The surface that this nanobody covered on its target, a VRR-NUC domain-containing protein, centred on the exposed edge of a β-strand. A hydrophobic patch lay to one side, and helices bearing polar and charged side chains stood nearby. All structures and effects described here were computed by a structure prediction model, not measured, and real binding may differ.

Target sequence: MSKKKKLWSKQSIYTTVDGLEVSMDSSWETAFAKRLDELGVKWVRDESMHFLYHTIRGRKRKYIPDFYLPDYGVYIEVKGYWTDAARHKMKDVQEKNPIKIVILESLDEINNFEVPLI

Starting nanobody: QVQLVESGGGLVQPGGSLRLSCAASGFTFSKYSMAWFRQAPGKEREGVSWLSSFFRRPTYVDSVKDRFTISRHNANNTVYLQMNMLKPEDTAIYYCAASDADNLRLSPGFFYYWGQGTQVTVSS

Predicted complex (target, then binder):
């Protein structure tokens, strides 16, 4: 994977273990889907799962998490680059919504992801 | 209103031990990731250890592995840092921090709530 800025993020179609085709917005999202499938962890990626937040300037916007893990009740954000706007978004969405977000910030974290024992 | 209050700092000789405590209030404690950061004079604040609410394994910066232990006690809304085999380079103000997001890194930009700090001095 290139270390250049994410201006070249590659969209792709990932085929789930059940044969469903799911759109991915980056190679890191594809890597995480593969990791979850290796672990046998159910996951959902669905734009209808959105949460409202307000930007720094007060605009109402939607946040769509990268994944949802229904067996654990957590949302996943795969994020390698942070801007002030992105930091504000993550703070505001969690202040305004009763959701749990787990953030993966590197390919190593993605590839070594583990779930807690239930 | 979220409050974090550190205690347990002090002066200790090299090789000694201290236990820091951070009492938390104003939120559902068990759902928050808790972390310790430290800042030595003239240096940037650095992560020491954290305990995610989702990931069960504690995480430590390499310089304190096998010497420091983070733990949380949900019944009294307290996180602890047991510091053993203390060295002069451990001298710093130690801060407790909390976030409702979970991450695998000690990134201060995602810890939204901070205590006022407790001084730890390791000197002969």
């Amino acid at each position: 994977m290139s270390k250049k800025k994410k201006l070249w993020s590659k969209q792709s179609i990932y085929t789930t273990v059940d044969g469903l085709e799911v759109s991915m917005d980056s190679s890191w999202e594809t890597a995480f889907a593969k990791r979850l499938d290796e672990l046998g962890v159910k996951w959902v990626r669905d734009e209808s799962m959105h949460f409202l937040y307000h930007t720094i300037r007060g605009r109402k916007r939607k946040y769509i998490p990268d994944f949802y893990l229904p067996d654990y009740g957590v949302y996943i954000e795969v994020k390698g680059y942070w801007t002030d706007a992105a930091r504000h978004k993550m703070k505001d969405v969690q202040e305004k919504n009763p959701i749990k977000i787990v953030i993966l910030e590197s390919l190593d974290e993605i590839n070594n992801f583990e779930v807690p024992l239930i | 209103q979220v409050q974090l209050v550190e205690s347990g700092g002090g002066l200790v000789q090299p090789g000694g031990s201290l236990r820091l405590s951070c009492a938390a209030s104003g939120f559902t404690f068990s759902k928050y990731s808790m972390a310790w950061f430290r800042q030595a004079p003239g240096k940037e604040r650095e992560g020491v250890s954290w305990l995610s609410s989702f990931f069960r394994r504690p995480t430590y910066v390499d310089s304190v592995k096998d010497r420091f232990t983070i733990s949380r006690h949900n019944a009294n809304n307290t996180v602890y840092l047991q510091m053993n085999m203390l060295k002069p380079e451990d001298t710093a103000i130690y801060y407790c921090a909390a976030s409702d997001a979970d991450n695998l890194r000690l990134s201060p930009g995602f810890f939204y709530y901070w205590g006022q700090g407790t001084q730890v001095t390791v000197s002969s």

Residues were numbered sequentially along each chain, without an antibody numbering scheme. At the outset, the binder's third complementarity-determining region (CDR3) paired with the strand at target I101 and I103, while CDR2 covered the patch around target V102 and F113. Each variant made one or more swaps in the best binder so far, called the template, and was compared with it. Swaps were carried forward only when a variant became the new template.

Variant A101N+F110W changed CDR3, where the backbone of A101 hydrogen-bonded to target Q94 and F110 rested against target W82 and I103. When introduced into this binder, the pair had no appreciable effect on predicted binding. N101 bonded to target Q94 and touched I103, while W110 added target R87, M90 and a hydrogen bond to E105. The broader contact may only have offset the cost of burying polar groups.

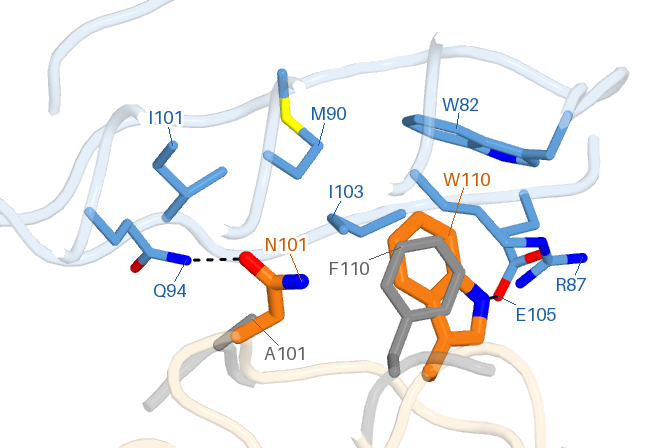
A101N+F110W is shown with target W82, R87, M90, Q94, I103 and E105, with old side chains gray, new ones orange and target residues blue. Throughout, dashed lines are the polar contacts of just the one model drawn; the text follows the consensus of the predictions, so the two can differ.

In D102M+L104Y, the replaced aspartate had formed a salt bridge with target K100, touched V102 and paired its backbone with target I101 and I103. Binder L104 had lain against target E109. The variant was predicted to be affinity-lowering. It could not be placed reliably on the target, so its contacts were unknown, although loss of the salt bridge was a plausible cause.

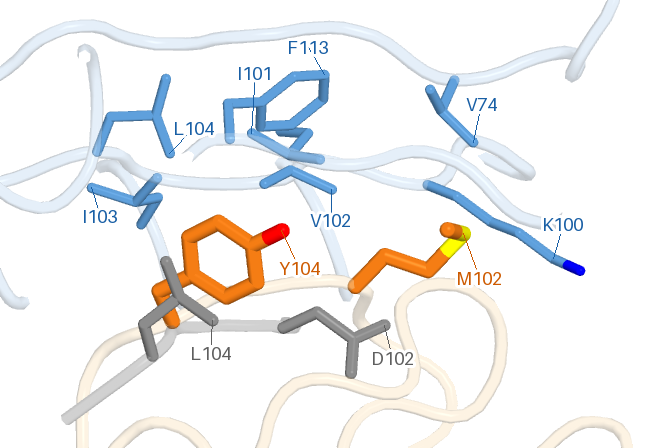
D102M+L104Y is shown near target K100 to L104, V74 and F113.

F55S+D102Y+L104F altered the same CDR3 positions along with F55 of CDR2, which lay on target V102 and F113. Should these swaps be adopted, the model indicated, the target would be held more weakly. No dependable binding arrangement emerged. Both a hydrophobic ring and a negative charge had been removed, and the effects of the swaps could not be separated.

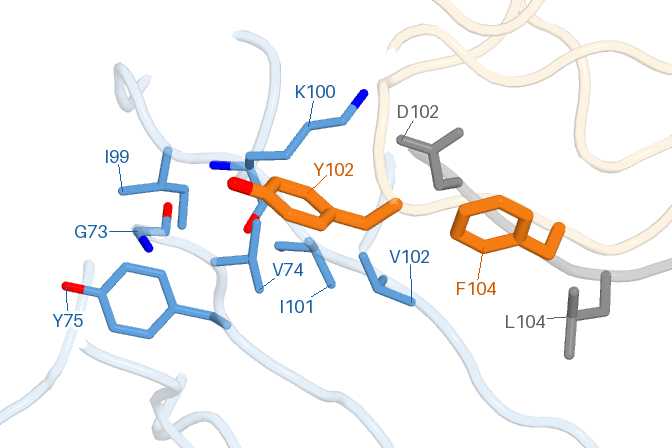
D102Y+L104F is laid onto the template's pose beside target V74 and I99 to V102.

D102I changed only the aspartate that paired with target K100. On its own, this swap impaired predicted binding and left the binder's position uncertain. Isoleucine suits a β-strand but carries no charge, which suggested that the aspartate side chain mattered in addition to its backbone bonds.

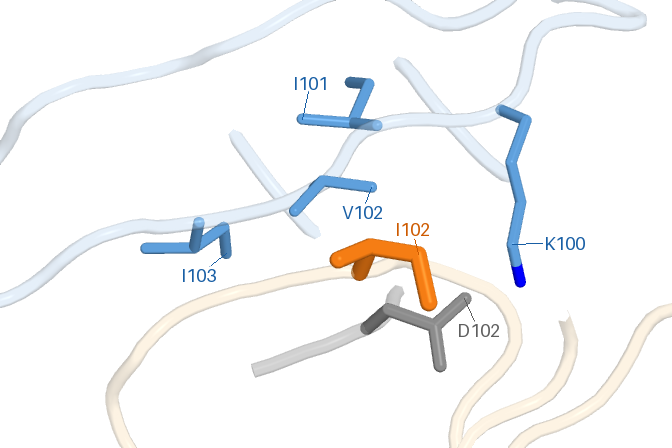
D102I is laid onto the template's pose beside target K100 to I103.

D100T+Y112F replaced CDR3 residues facing a target helix. D100 had touched target Q94 and made a backbone hydrogen bond to K100, and Y112 had leaned on target K91. The variant was computed to be affinity-enhancing and became the template. T100 kept the backbone bond and gained a hydrogen bond to target Q94, while F112 met both target K91 and Q94. A neutral hydroxyl may have suited the neighbourhood of target E95 better than an acid, though neither swap was tested alone.

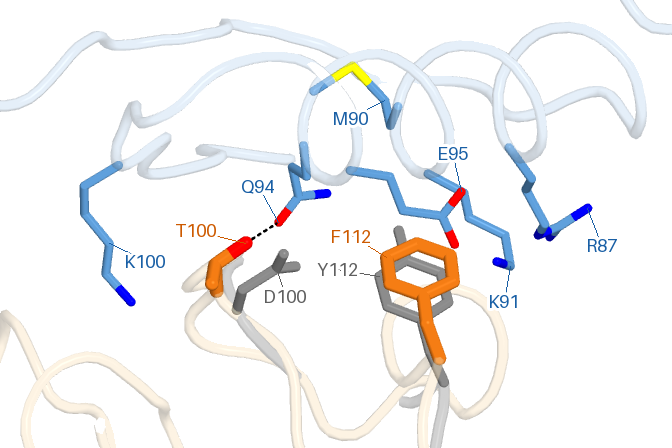
D100T+Y112F is shown with target K91, Q94, E95 and K100.

A101I enlarged the CDR3 alanine whose backbone bonded to target Q94. With this swap adopted, the target was expected to be held far more tightly, and the variant became the template. The isoleucine nestled against target M90, I101 and I103. Binder T100 gained hydrogen bonds to the backbone of target I99 and I101, and binder S33 bonded to target K100. Filling a hydrophobic recess probably steadied the strand pairing, which the polar asparagine tried earlier had apparently not done.

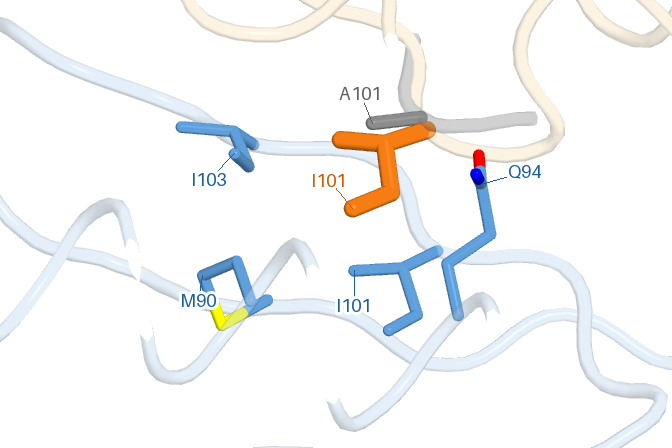
A101I is shown with target M90, Q94, I101 and I103.

K31M replaced a CDR1 lysine that only grazed target K100. Introducing it left predicted binding about the same. The methionine lay along target P98, I99 and K100, and binder R56 bonded to the backbone of target L117. These contacts may have been too peripheral to matter.

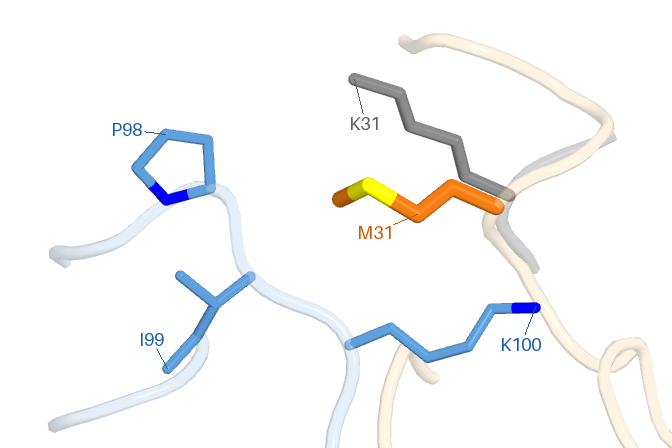
K31M is shown with target P98, I99 and K100.

L104F placed a ring where the CDR3 leucine met target E109. The model classed this variant as affinity-lowering. The phenylalanine kept that contact and also reached target L104, but binder F54, T100 and I101 lost contacts with target V115, I99 and I101, respectively. The larger side chain may have nudged the binder out of its seat.

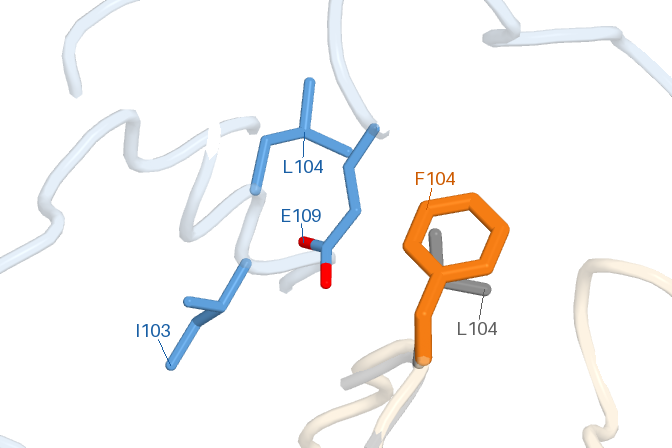
L104F is shown with target I103, L104 and E109.

F54N+G109R altered CDR2 and CDR3. F54 had sat among target Y72, V74, V102, F113, V115 and P116, whereas G109 had scarcely reached target R87. Were the pair adopted, the predicted hold on the target would be far weaker. The model found no convincing placement. Removing the ring from its hydrophobic pocket was the likelier cause, though the arginine could have contributed.

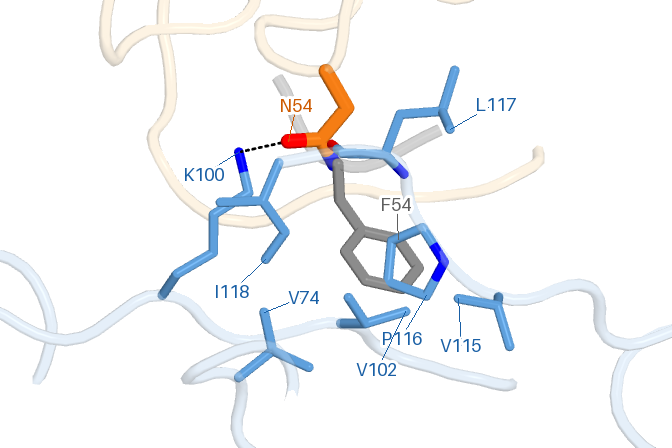
F54N is shown with target V74, V102, V115 and P116.

S33A+S53V+G109N replaced the serines of CDR1 and CDR2 that hydrogen-bonded to target K100, together with the glycine near target R87. In this binder, the swaps impaired modelled binding. V53 lay against target K100 and A33 brushed it, while N109 met target R87. Some CDR3 contacts also rearranged. The target lysine was probably less well accommodated without its hydroxyl partners.

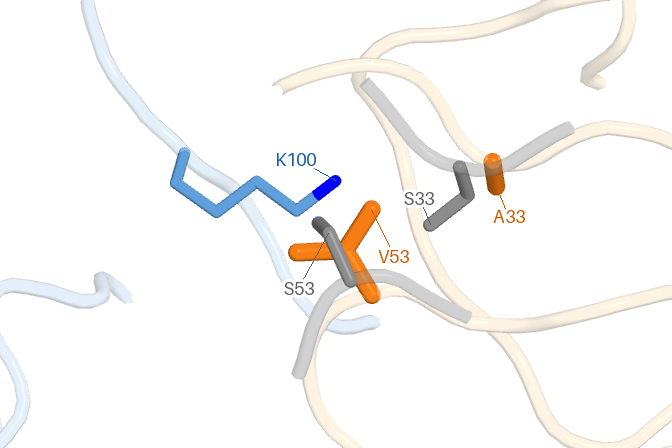
S33A+S53V is shown with target K100.

S99T+N103R+Y113R lay wholly in CDR3. S99 had hydrogen-bonded to target Q94 and N103 to target E105, while Y113 had made only glancing contact with target Q94 and E95. The variant was predicted to enhance affinity and became the template. T99 preserved the serine's bond, and R103 and R113 formed salt bridges with target E105 and E95, respectively. Binder F110 also gained contact with target M90 and K91. Charge complementarity likely helped, but no single swap could be credited.

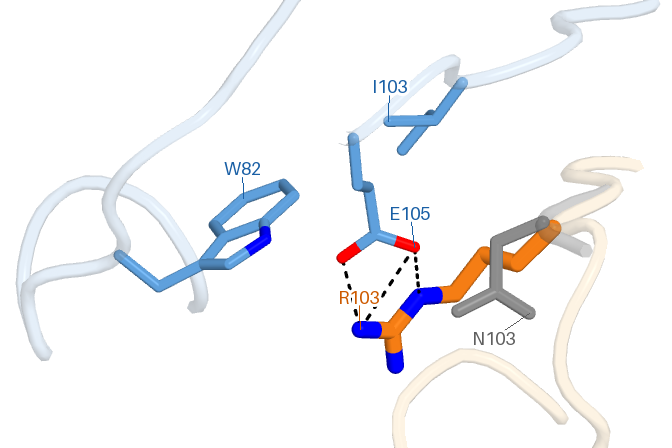
N103R is shown with target W82, I103 and E105.

F54H+R103W exchanged the phenylalanine in the hydrophobic pocket and the arginine paired with target E105. Should both swaps be adopted, the target would be held far more weakly, according to the model. The binding geometry was unresolved. Histidine is more polar than phenylalanine and tryptophan cannot form a salt bridge, so either change might have been responsible.

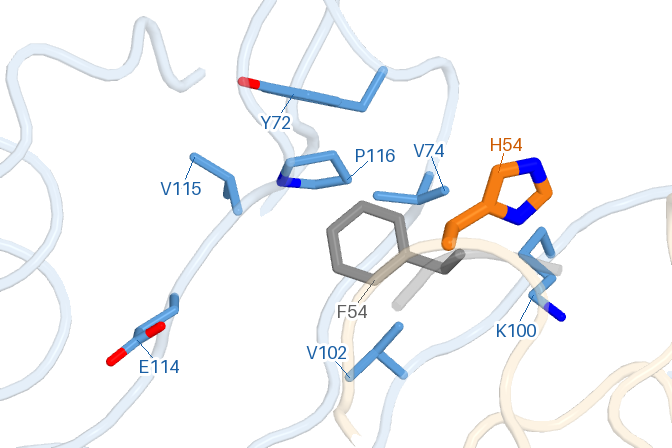
F54H is shown with target Y72, V74, V102, V115 and P116.

T100Y replaced the threonine that bonded to target Q94 through both side chain and backbone and paired with target I101. When introduced, it impaired computed binding. The tyrosine kept the backbone bonds and reached target P98 and I99, but the side-chain bond to Q94 vanished, and binder I101 lost touch with target I101. A small hydrogen-bonding residue seemed to fit here better than a large ring.

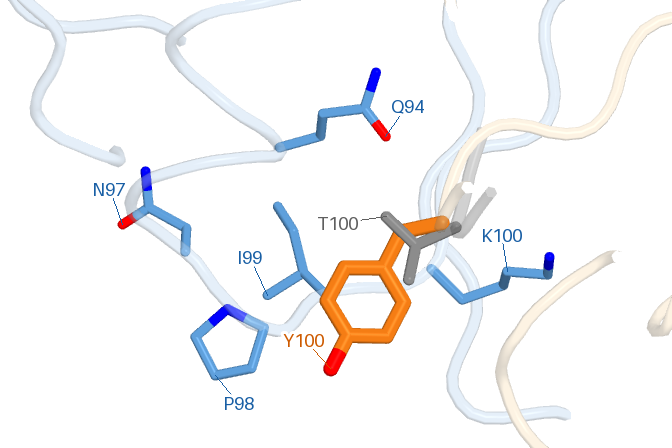
T100Y is shown with target Q94, P98, I99 and K100.

S53Y+F54R+F55Y changed the CDR2 serine bonded to target K100 and both phenylalanines on the patch around target V102 and F113. The variant was predicted to be strongly affinity-lowering. No trustworthy complex was obtained. A charge in the hydrophobic pocket was a likely liability, perhaps compounded by crowding from the tyrosines.

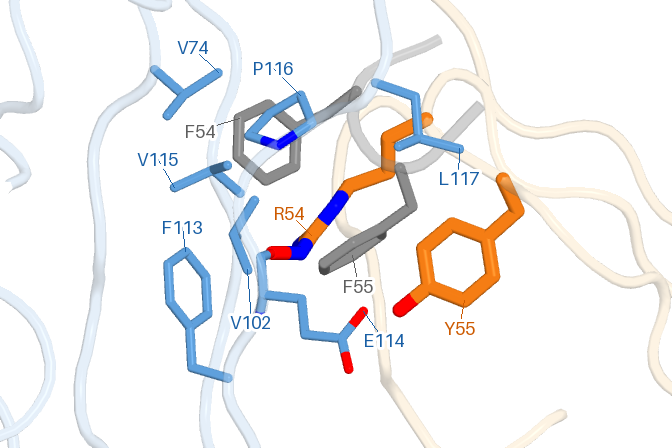
F54R+F55Y is shown with target V74, V102, F113, V115 and P116.

D102N+R105Y neutralized the aspartate paired with target K100 and replaced a CDR3 arginine that by then had no stable contact. With these swaps in place, the expected hold on the target was far weaker. N102 retained the backbone pairing but not the salt bridge, and binder S33 and S53 also lost their bonds to target K100. Since asparagine nearly matches aspartate in shape, this pointed to the charge, in keeping with the other swaps at this position, although R105Y could not be excluded.

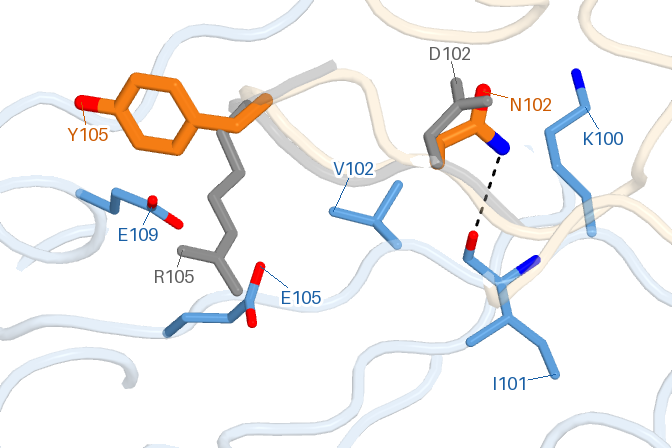
D102N+R105Y is shown with target K100, I101, V102, E105 and E109.

T100I removed the hydroxyl that bonded to target Q94 while keeping a branched side chain. Placed in this binder, it was predicted to impair binding. The isoleucine touched target Q94 and kept the backbone bonds, but binder I101 lost contact with target I101, and binder F110 with target M90 and K91. As with tyrosine, extra packing apparently could not replace the threonine's hydrogen bond.

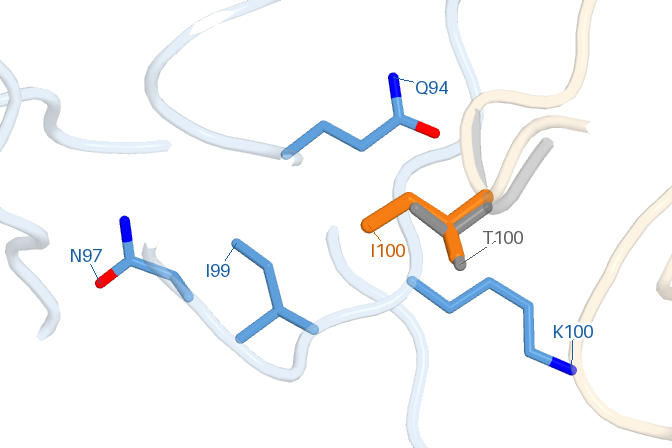
T100I is shown with target Q94, N97, I99 and K100.

S33N+R103K+L104I made conservative changes to residues that contacted target K100, E105 and E109, respectively. The model marked the variant as affinity-lowering. Binder K103 kept the salt bridge and I104 the packing, but N33 made no lasting contact, and binder T99, T100 and I101 each lost an interaction. The missing serine bond to target K100 may have mattered, as in the variant containing S33A.

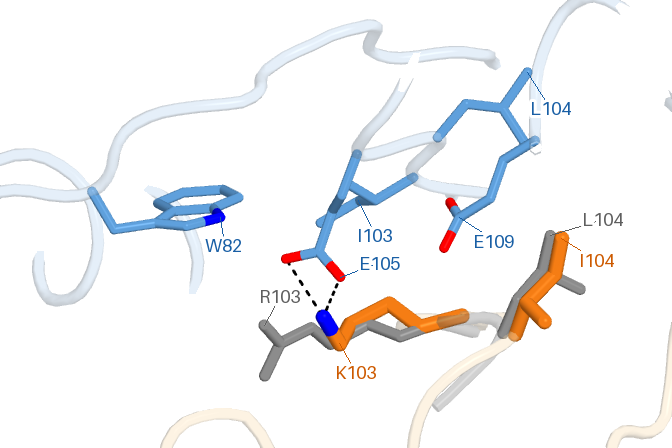
R103K+L104I is shown with target W82, I103, L104, E105 and E109.

F55D put an acid in place of the CDR2 ring lying on target V102 and F113. Were it adopted, the target was predicted to be held far more weakly. The aspartate left both partners and merely skimmed target P116. A short, charged side chain presumably could not cover this hydrophobic surface.

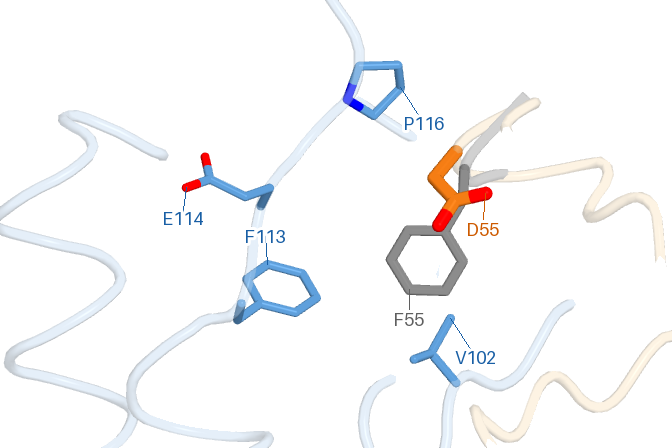
F55D is shown with target V102, F113, E114 and P116.

The best design overall carried S99T+D100T+A101I+N103R+Y112F+Y113R. Its interface was modelled with confidence, and its predicted binding was far better than that of the starting nanobody.

Final nanobody: QVQLVESGGGLVQPGGSLRLSCAASGFTFSKYSMAWFRQAPGKEREGVSWLSSFFRRPTYVDSVKDRFTISRHNANNTVYLQMNMLKPEDTAIYYCAATTIDRLRLSPGFFFRWGQGTQVTVSS

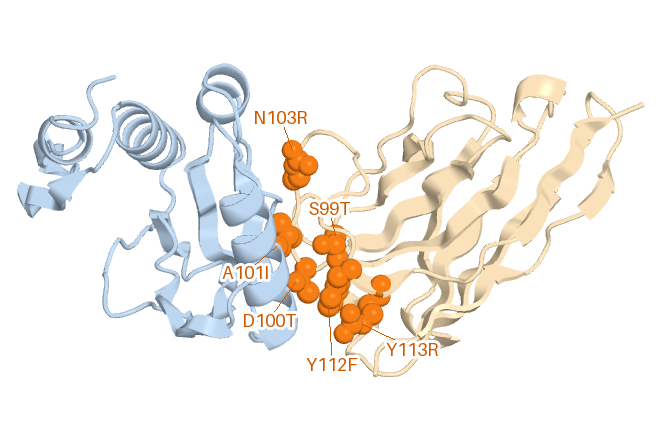
The final complex is shown with the target pale blue, the binder pale orange and the side chains that differ from the start as orange spheres.

Taken together, the predictions favored a binder whose CDR3 paired with the target strand, with a small hydroxyl side chain at position 100 for target Q94, an isoleucine at 101 for target M90, I101 and I103, and an aspartate at 102 for target K100. Serines at binder positions 33 and 53 supported that same lysine, and phenylalanines at 54 and 55 covered the hydrophobic patch. Arginines at binder positions 103 and 113, facing target E105 and E95, were favored as part of a combined change. The predictions argued against polar or charged residues on the patch, removal of the lysine's partners, and added bulk at binder positions 100 and 104, where new contacts came at the expense of established ones.